Student: The target is an XRE family transcriptional regulator from Rhodococcus hoagii.

Target sequence: MAYAIRLRRDELEHHMAAAGMTQQKDLAAAMHMSEPAISRALNHGRFGEGFIAGLLGAFPSLAFEDFFEIVAEERRYTVRQAAQRLGAPEAWYTEQLIAGVLPGRMIRSQWWLTERDIAACVDRLANSSRS

Starting minibinder: SEQEEYLLNVLYDAVSDFAQLLDRGEGRYLRRAYQRARRRIRRLGGSRRWYRILDDIYEIFEGLYEANIYDYEPVVEAIWNFLDSL

Predicted structure:
Amino acid sequence: MAYAIRLRRDELEHHMAAAGMTQQKDLAAAMHMSEPAISRALNHGRFGEGFIAGLLGAFPSLAFEDFFEIVAEERRYTVRQAAQRLGAPEAWYTEQLIAGVLPGRMIRSQWWLTERDIAACVDRLANSSRS
Amino acid sequence: SEQEEYLLNVLYDAVSDFAQLLDRGEGRYLRRAYQRARRRIRRLGGSRRWYRILDDIYEIFEGLYEANIYDYEPVVEAIWNFLDSL
């Protein structure tokens, strides 16, 4: 499990509006960064320490946590990917998720699984095999 | 340069588009997305270097699609990290 810094885009936009920055070019100017670099940070969530420092410098009364959060990043798998990895039928896995027997979450009509979710399935299969 | 920053954005946008296509099972449209990105490089006056990088990335995504690789996220993350290094 890795940790990442995620930009709170809605919070940034709120503070930009409060400061009269209606366009990305205004933010770019305040941060002394290129518009494309701002666009990459906002649209793809890809940014480095210069963006973090520049944003805090442009809004000196605000703190890191006003703009950023630290999240634990977990790799996401589809049911097909998880089932294939485990050598299990996809239909069976889907039934367990629908029934609430195995952990997972539904996002935009598709199940999403983490390493931890797959490990829970492995544990159940191992226990089932022993009994 | 400012031109290079916009060219870099073409690559970021292309990787995002390619990854979304794989996630949706729509890999048959990878070439279309690639051609769009190629046209953007042309409009921006990008050198052969930029075309070569795009081509290499596209071939990786085509390979992931052709091989039906289920665990492709580490490869895609490596591509993101490569772009971040430019």

Tutor: The structures and binding effects we discuss are all computed estimates, not measurements.

Student: Can I order the binder with Tyr12Asp, Tyr70Trp and Asp71Gln without worrying about losing binding?

Tutor: No, predicted binding drops sharply. In the starting design, our template, Tyr12 lies against the target's Arg40, His44 and Arg46, Tyr70 against its Gln81, Gln84 and Arg85, and Asp71 forms a salt bridge with its Arg75. This variant has no reliable placement, but losing a broad ring at 12 and a charge at 71 could both hurt.

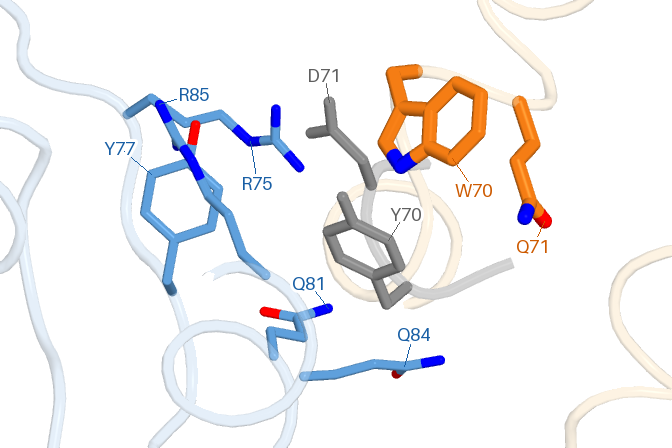
Tyr70Trp and Asp71Gln overlaid on the earlier pose near target Arg75, Gln81 and Arg85, with old side chains gray, new ones orange and target residues blue. Only one of the repeated predictions is pictured each time, with dashes for its possible hydrogen bonds; the description keeps to bonds found in a majority of the models.

Student: Is binding gained or reduced with Leu8Glu, Asn9Trp and Asp71Gln?

Tutor: Greatly reduced, the prediction says, with no dependable pose. In the template's first helix, Leu8 rests on target Arg40, while Asn9 hydrogen-bonds to that arginine and the backbone of target Pro36. Bulky tryptophan probably cannot reproduce those bonds, though either accompanying substitution may contribute.

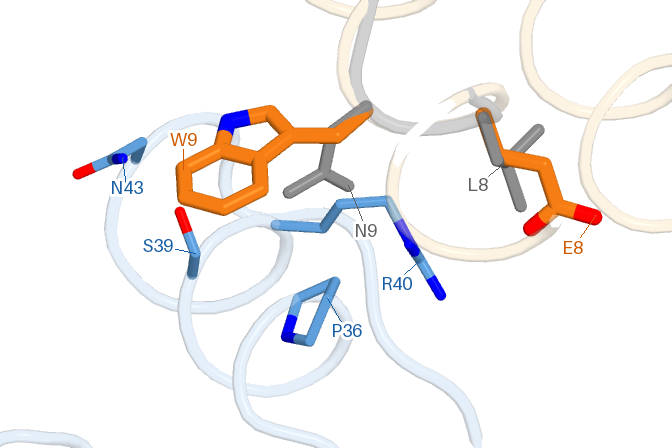
Asn9Trp and Leu8Glu overlaid on the earlier pose near target Pro36 and Arg40.

Student: What do Ser16Asp and Asp84Glu do to the strength of the complex?

Tutor: They are predicted to weaken it. Asp16 meets target His44, which serine only grazed, and Glu84 keeps the salt bridge to target Arg46. But the binder's Tyr12 and Asn81 lose hold of Arg46, and its Glu73 loses a bond to the backbone of target Arg76. The longer acid may disturb the arrangement around Arg46.

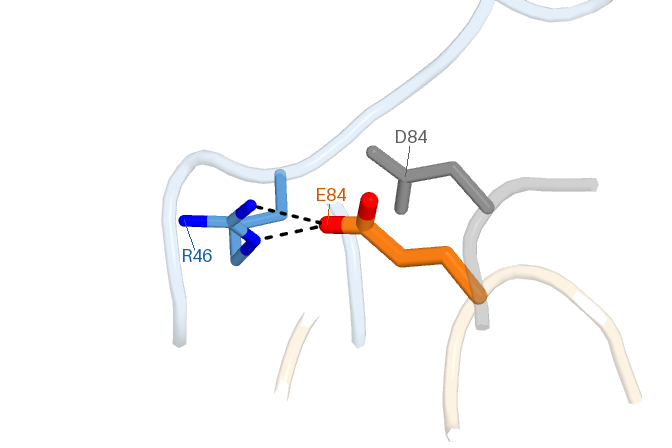
Asp84Glu beside target Arg46.

Student: What verdict would you give Leu30Phe, Tyr70Trp and Glu73Asp?

Tutor: Favourable; predicted binding goes up, and this becomes the template. Trp70, in a loop, keeps its backbone bond to target Gln81 and now lies against target Tyr77 as well as Gln84 and Arg85. The shorter Asp73 trades the target's Arg75 and Arg76 for a hydrogen bond to Gln81. Position 30 makes no lasting contact either way. The larger ring plausibly helps, but the three share the credit.

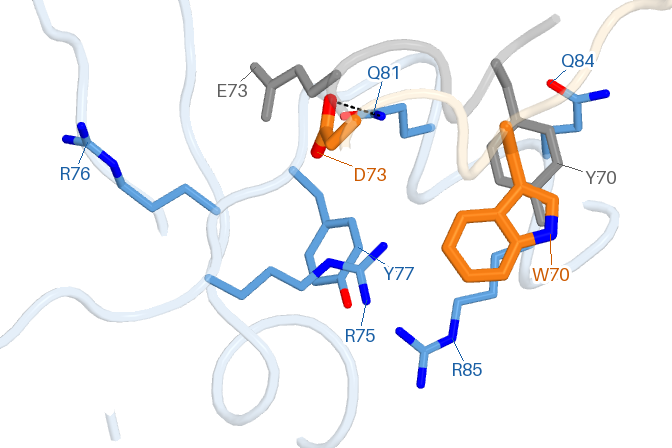
Tyr70Trp and Glu73Asp among target Arg75, Tyr77, Gln81, Gln84 and Arg85.

Student: Could I order Asn68Asp with Asp71Phe and expect binding to hold?

Tutor: No, it likely drops. Asp68 loses asparagine's hydrogen bonds to target Arg80 and Gln84, and Phe71 swaps the salt bridge with target Arg75 for contact with target Thr78. The binder shifts, its Trp70 leaving the target's Tyr77 for Gln110 and Trp112. These loop residues may help set its position.

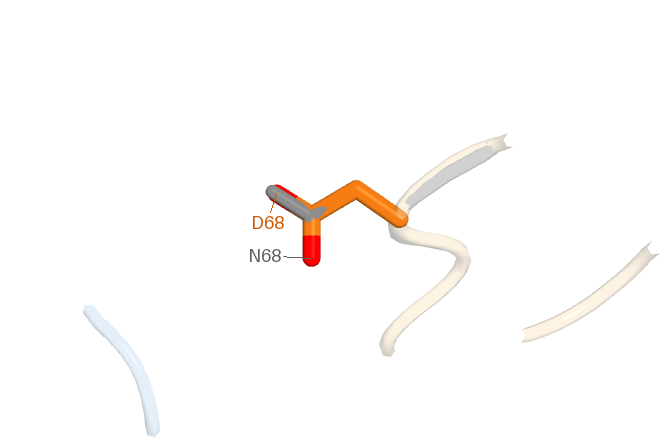
Asn68Asp, with the old binder overlaid on the new pose and no target residue near enough to draw.

Student: Do Tyr12Phe and Tyr72Trp gain or reduce binding?

Tutor: They reduce it in the prediction. Phe12 retains tyrosine's three target partners. Tyr72, in the fourth helix, rested on target Gln81, whereas tryptophan only brushes the target's Arg76 and Arg108. The binder's Asn68 also loses its backbone bond to target Gln84. That points toward position 72, without clearing the missing hydroxyl at 12.

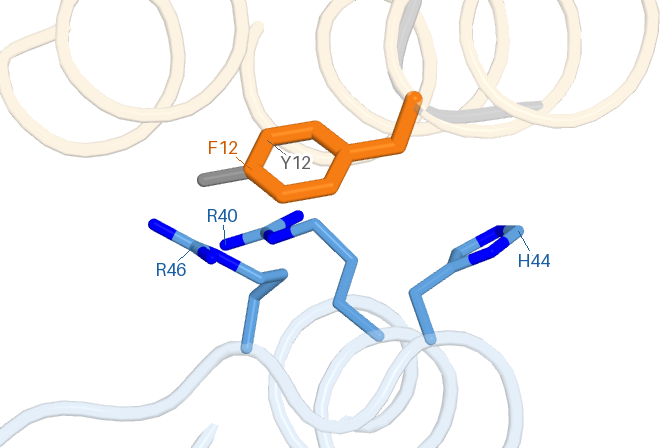
Tyr12Phe by target Arg40, His44 and Arg46, with the old binder overlaid on the new pose.

Student: How do Asp23Gln and Asn68Gln affect the strength of the complex?

Tutor: They are predicted to strengthen it, so both enter the template. Gln23 stays against target Thr78 but loses a backbone bond to target Gln110, and Gln68 gives up its hydrogen bonds, merely skimming target Gln84. Those losses don't explain a gain. It may come from elsewhere, as the binder's Trp70 settles against target Gln81 and its Trp80 against target His44.

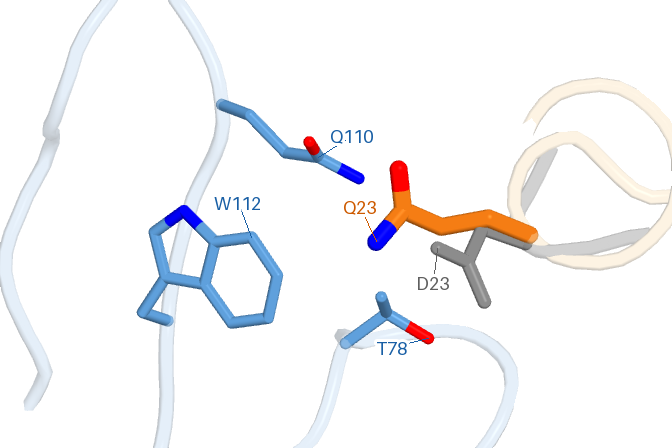
Asp23Gln near target Thr78, Gln110 and Trp112.

Student: What is your verdict on Asn9Gly, Tyr72Met and Asp73Asn?

Tutor: Very unfavourable; computed binding plunges and the pose is uncertain. Glycine has no side chain to link the target's Pro36 and Arg40, and it tends to loosen helices. The other two substitutions alter residues that touch target Gln81, so both ends of the interface may suffer.

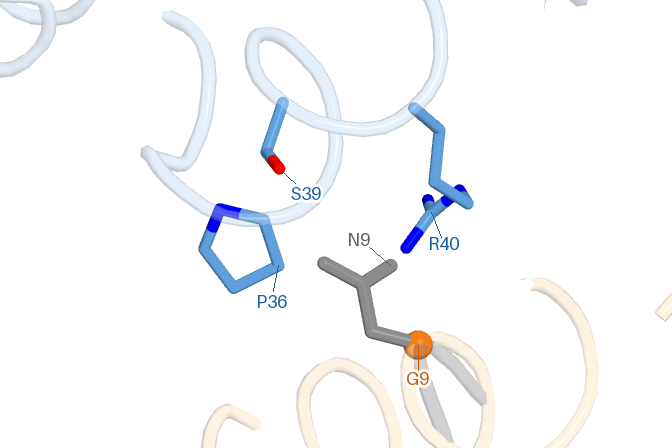
Asn9Gly overlaid on the earlier pose near target Pro36 and Arg40.

Student: Would Asn9Thr with Asp84Asn be safe to order?

Tutor: No, binding is expected to fall steeply, and no convincing pose emerges. Threonine is polar, but it branches near the backbone and lacks the amide that bonds to target Pro36 and Arg40. Asn84 keeps aspartate's shape without the charge that pairs with target Arg46. Either could be responsible.

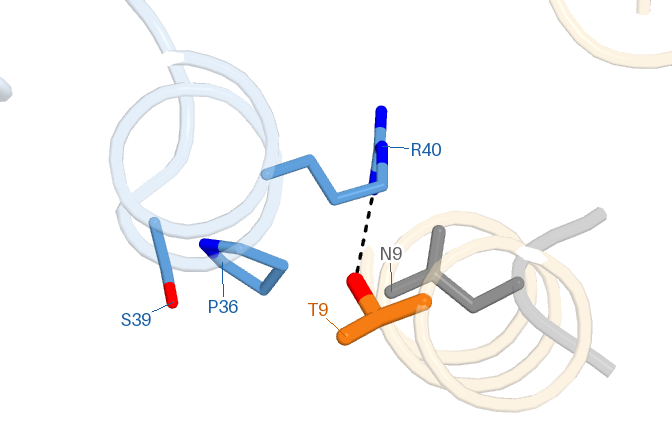
Asn9Thr beside target Pro36, Ser39 and Arg40.

Student: Is binding gained or reduced with Glu5Asp, Trp80Phe and Asn81Asp?

Tutor: Reduced, as modelled. Asp5 keeps the salt bridge to target Arg40 and adds a hydrogen bond to target Ser34, while Asp81 turns a hydrogen bond with target Arg46 into a salt bridge. Phe80 still touches Arg46 but no longer reaches target His44. Perhaps the added polar contacts cannot repay the loss of tryptophan's broad surface.

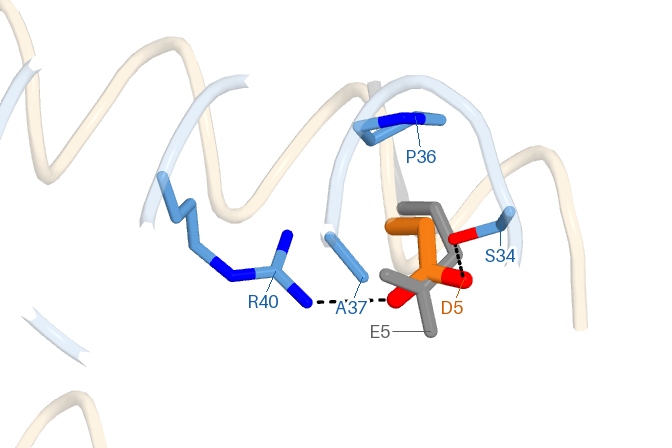
Glu5Asp near target Ser34, Pro36 and Arg40.

Student: What do Tyr6Ala, Asn9Ser and Asp73Met do to the complex?

Tutor: They weaken it greatly in the prediction, leaving its arrangement unresolved. Alanine removes the ring that lay on target Pro36, serine is probably too short to make Asn9's bonds, and methionine is a poor replacement for Asp73's hydrogen bond to target Gln81.

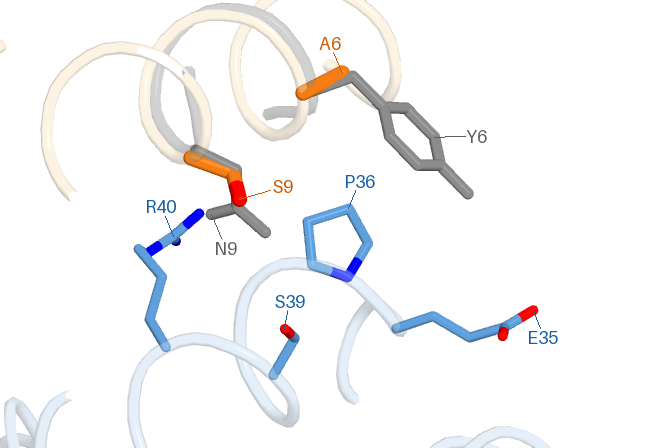
Asn9Ser and Tyr6Ala overlaid on the earlier pose near target Pro36 and Arg40.

Student: How would you judge Glu5Arg, Gly25Asp and Asp73Ser?

Tutor: Strongly unfavourable for predicted binding, with no trustworthy pose. Glu5 pairs with target Arg40, so arginine there could turn attraction into repulsion. Gly25 only grazes target Arg80, though glycine may suit its loop, and Ser73 may fall short of target Gln81.

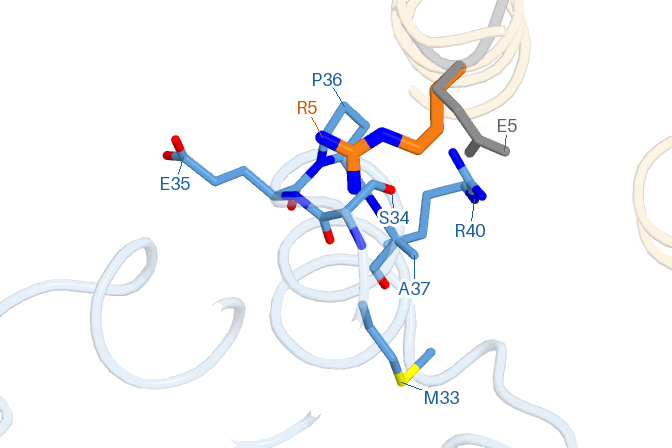
Glu5Arg overlaid on the earlier pose near target Ser34, Pro36 and Arg40.

Student: Can I order Asp13Glu with Tyr72Trp without losing binding?

Tutor: No, it likely drops. Asp13 hydrogen-bonds to target His44, but the longer glutamate hardly meets it, suggesting that reach matters as well as charge. Trp72 stays against target Gln81 this time. Still, both variants carrying it fare worse, so it may share the blame.

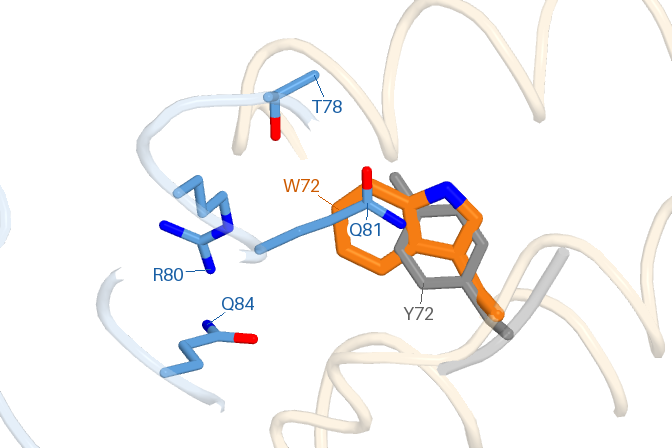
Tyr72Trp near target Thr78, Arg80, Gln81 and Gln84.

Student: Do we gain or lose binding with Leu8Asn, Asp13Tyr and Arg24Asp?

Tutor: We lose a great deal, by prediction, and the binder finds no clear position. Asparagine offers less nonpolar surface than Leu8 to target Arg40, and tyrosine puts a large ring where a small acid bonded to target His44. Arg24 scarcely contacts target Arg80, so its role is harder to read.

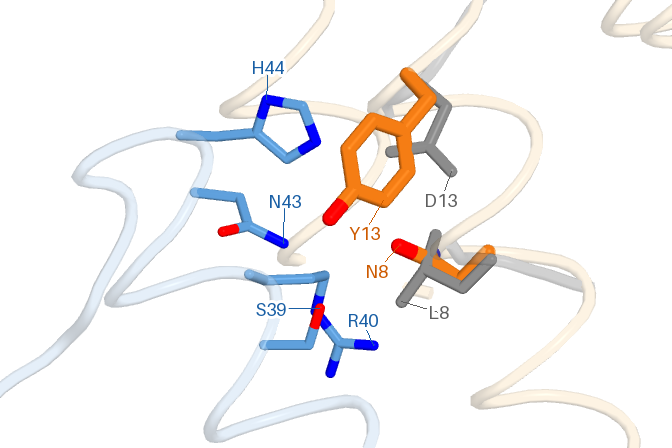
Asp13Tyr and Leu8Asn overlaid on the earlier pose near target Arg40 and His44.

Student: What happens to the strength of the complex with Trp70Glu and Trp80Phe?

Tutor: Its predicted strength falls sharply. Trp70 lay against the target's Tyr77, Gln81, Gln84 and Arg85, whereas glutamate only brushes its Gln110. Phe80 again misses target His44. The binder shifts, and its Leu8, Gln23 and Tyr72 lose their contacts. Even with an arginine nearby, position 70 seems to need a broad ring more than a negative charge.

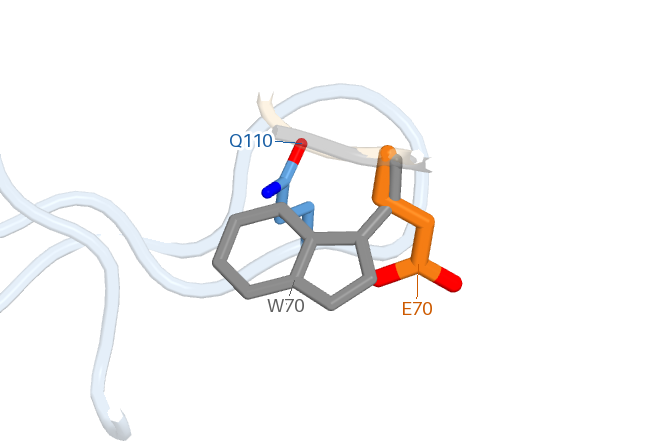
Trp70Glu near target Gln110, with the old binder overlaid on the new pose.

Student: What verdict do Gly25Ala, Asp71Glu and Tyr72Ser get?

Tutor: Very unfavourable; expected binding goes far down, without a credible pose. Glu71 preserves the charge facing target Arg75 but lengthens the side chain, Ser72 removes the ring from target Gln81, and Ala25 restricts a loop. Keeping the charge is not enough in this combination.

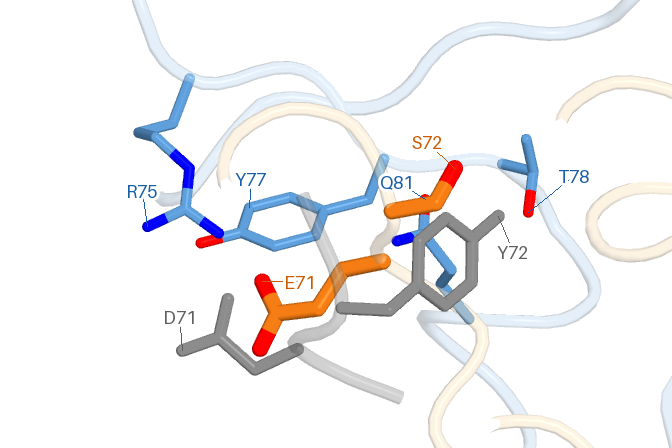
Asp71Glu and Tyr72Ser overlaid on the earlier pose near target Arg75 and Gln81.

Student: Could I order Leu8Pro, Asp71His and Glu77Tyr without worry?

Tutor: No, predicted binding collapses and no placement is dependable. Proline probably distorts the first helix beside target Arg40. The other substitutions remove the acids that form salt bridges with the target's Arg75 and Arg46, respectively.

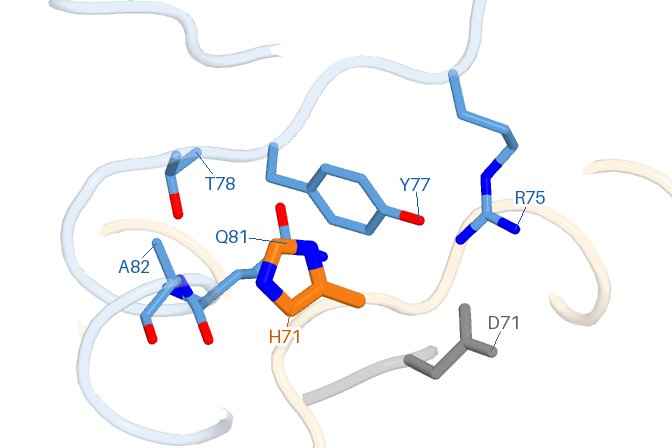
Asp71His overlaid on the earlier pose near target Arg75, Tyr77 and Thr78.

Student: Is binding gained or reduced with Tyr12Met and Tyr72Asn?

Tutor: Much reduced in the prediction, with the pose in doubt. Both substitutions remove aromatic rings. Flexible methionine may not cover the target's Arg40, His44 and Arg46 as a flat ring does, and asparagine offers less surface to its Gln81.

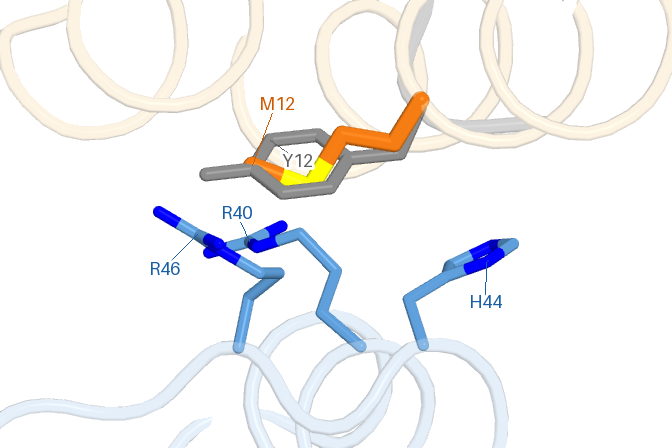
Tyr12Met overlaid on the earlier pose near target Arg40, His44 and Arg46.

Student: What do Glu5Ser, Glu77Arg and Asp84Asn do to the strength of the complex?

Tutor: They are predicted to weaken it severely, leaving no reliable pose. Ser5 cannot form a salt bridge with target Arg40. Target Arg46 loses both acidic partners and faces a positive charge instead, so poor charge matching is a likely cause.

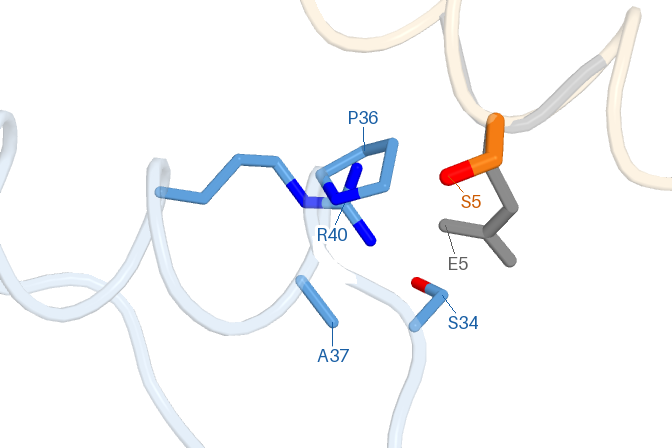
Glu5Ser overlaid on the earlier pose near target Ser34, Pro36 and Arg40.

Student: Which design comes out best overall?

Tutor: The template carrying Asp23Gln, Leu30Phe, Asn68Gln, Tyr70Trp and Glu73Asp. It is predicted to bind far better than the start, with a confidently modelled interface.

Final sequence: SEQEEYLLNVLYDAVSDFAQLLQRGEGRYFRRAYQRARRRIRRLGGSRRWYRILDDIYEIFEGLYEAQIWDYDPVVEAIWNFLDSL

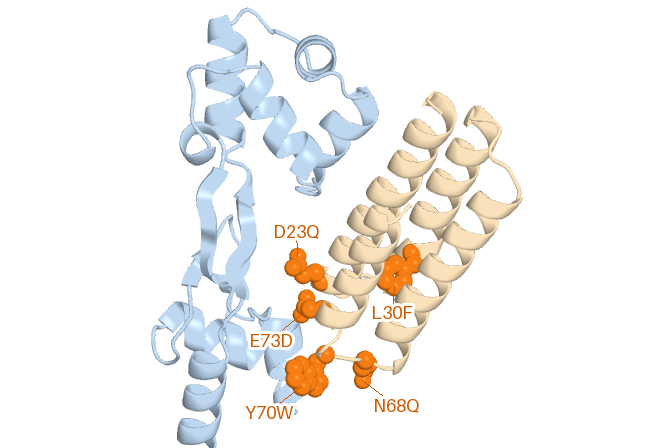
The whole final complex, with the target pale blue, the binder pale orange and side chains that differ from the start as orange spheres.

Student: So what does this target want from a binder?

Tutor: The predictions favour rings and acids set against its arginines. Around the target's Pro36 and Arg40, they favour an acid at binder position 5, Tyr6 and Leu8 for packing, and Asn9 for hydrogen bonds. Around its His44 and Arg46, they favour the binder's broad Tyr12 and Trp80, short Asp13, and Glu77, Asn81 and Asp84 as polar partners.

Along the target's stretch from Arg75 to Arg85, they favour the binder's Trp70 and Tyr72 for packing, Asp71 for a salt bridge and Asp73 for a hydrogen bond, with neutral glutamines at 23 and 68.

They argue against replacing Asn9, shrinking the rings, removing or reversing the charges facing the arginines, lengthening the aspartates, or putting proline in the first helix. Every variant combines substitutions, so each single-position preference remains an inference.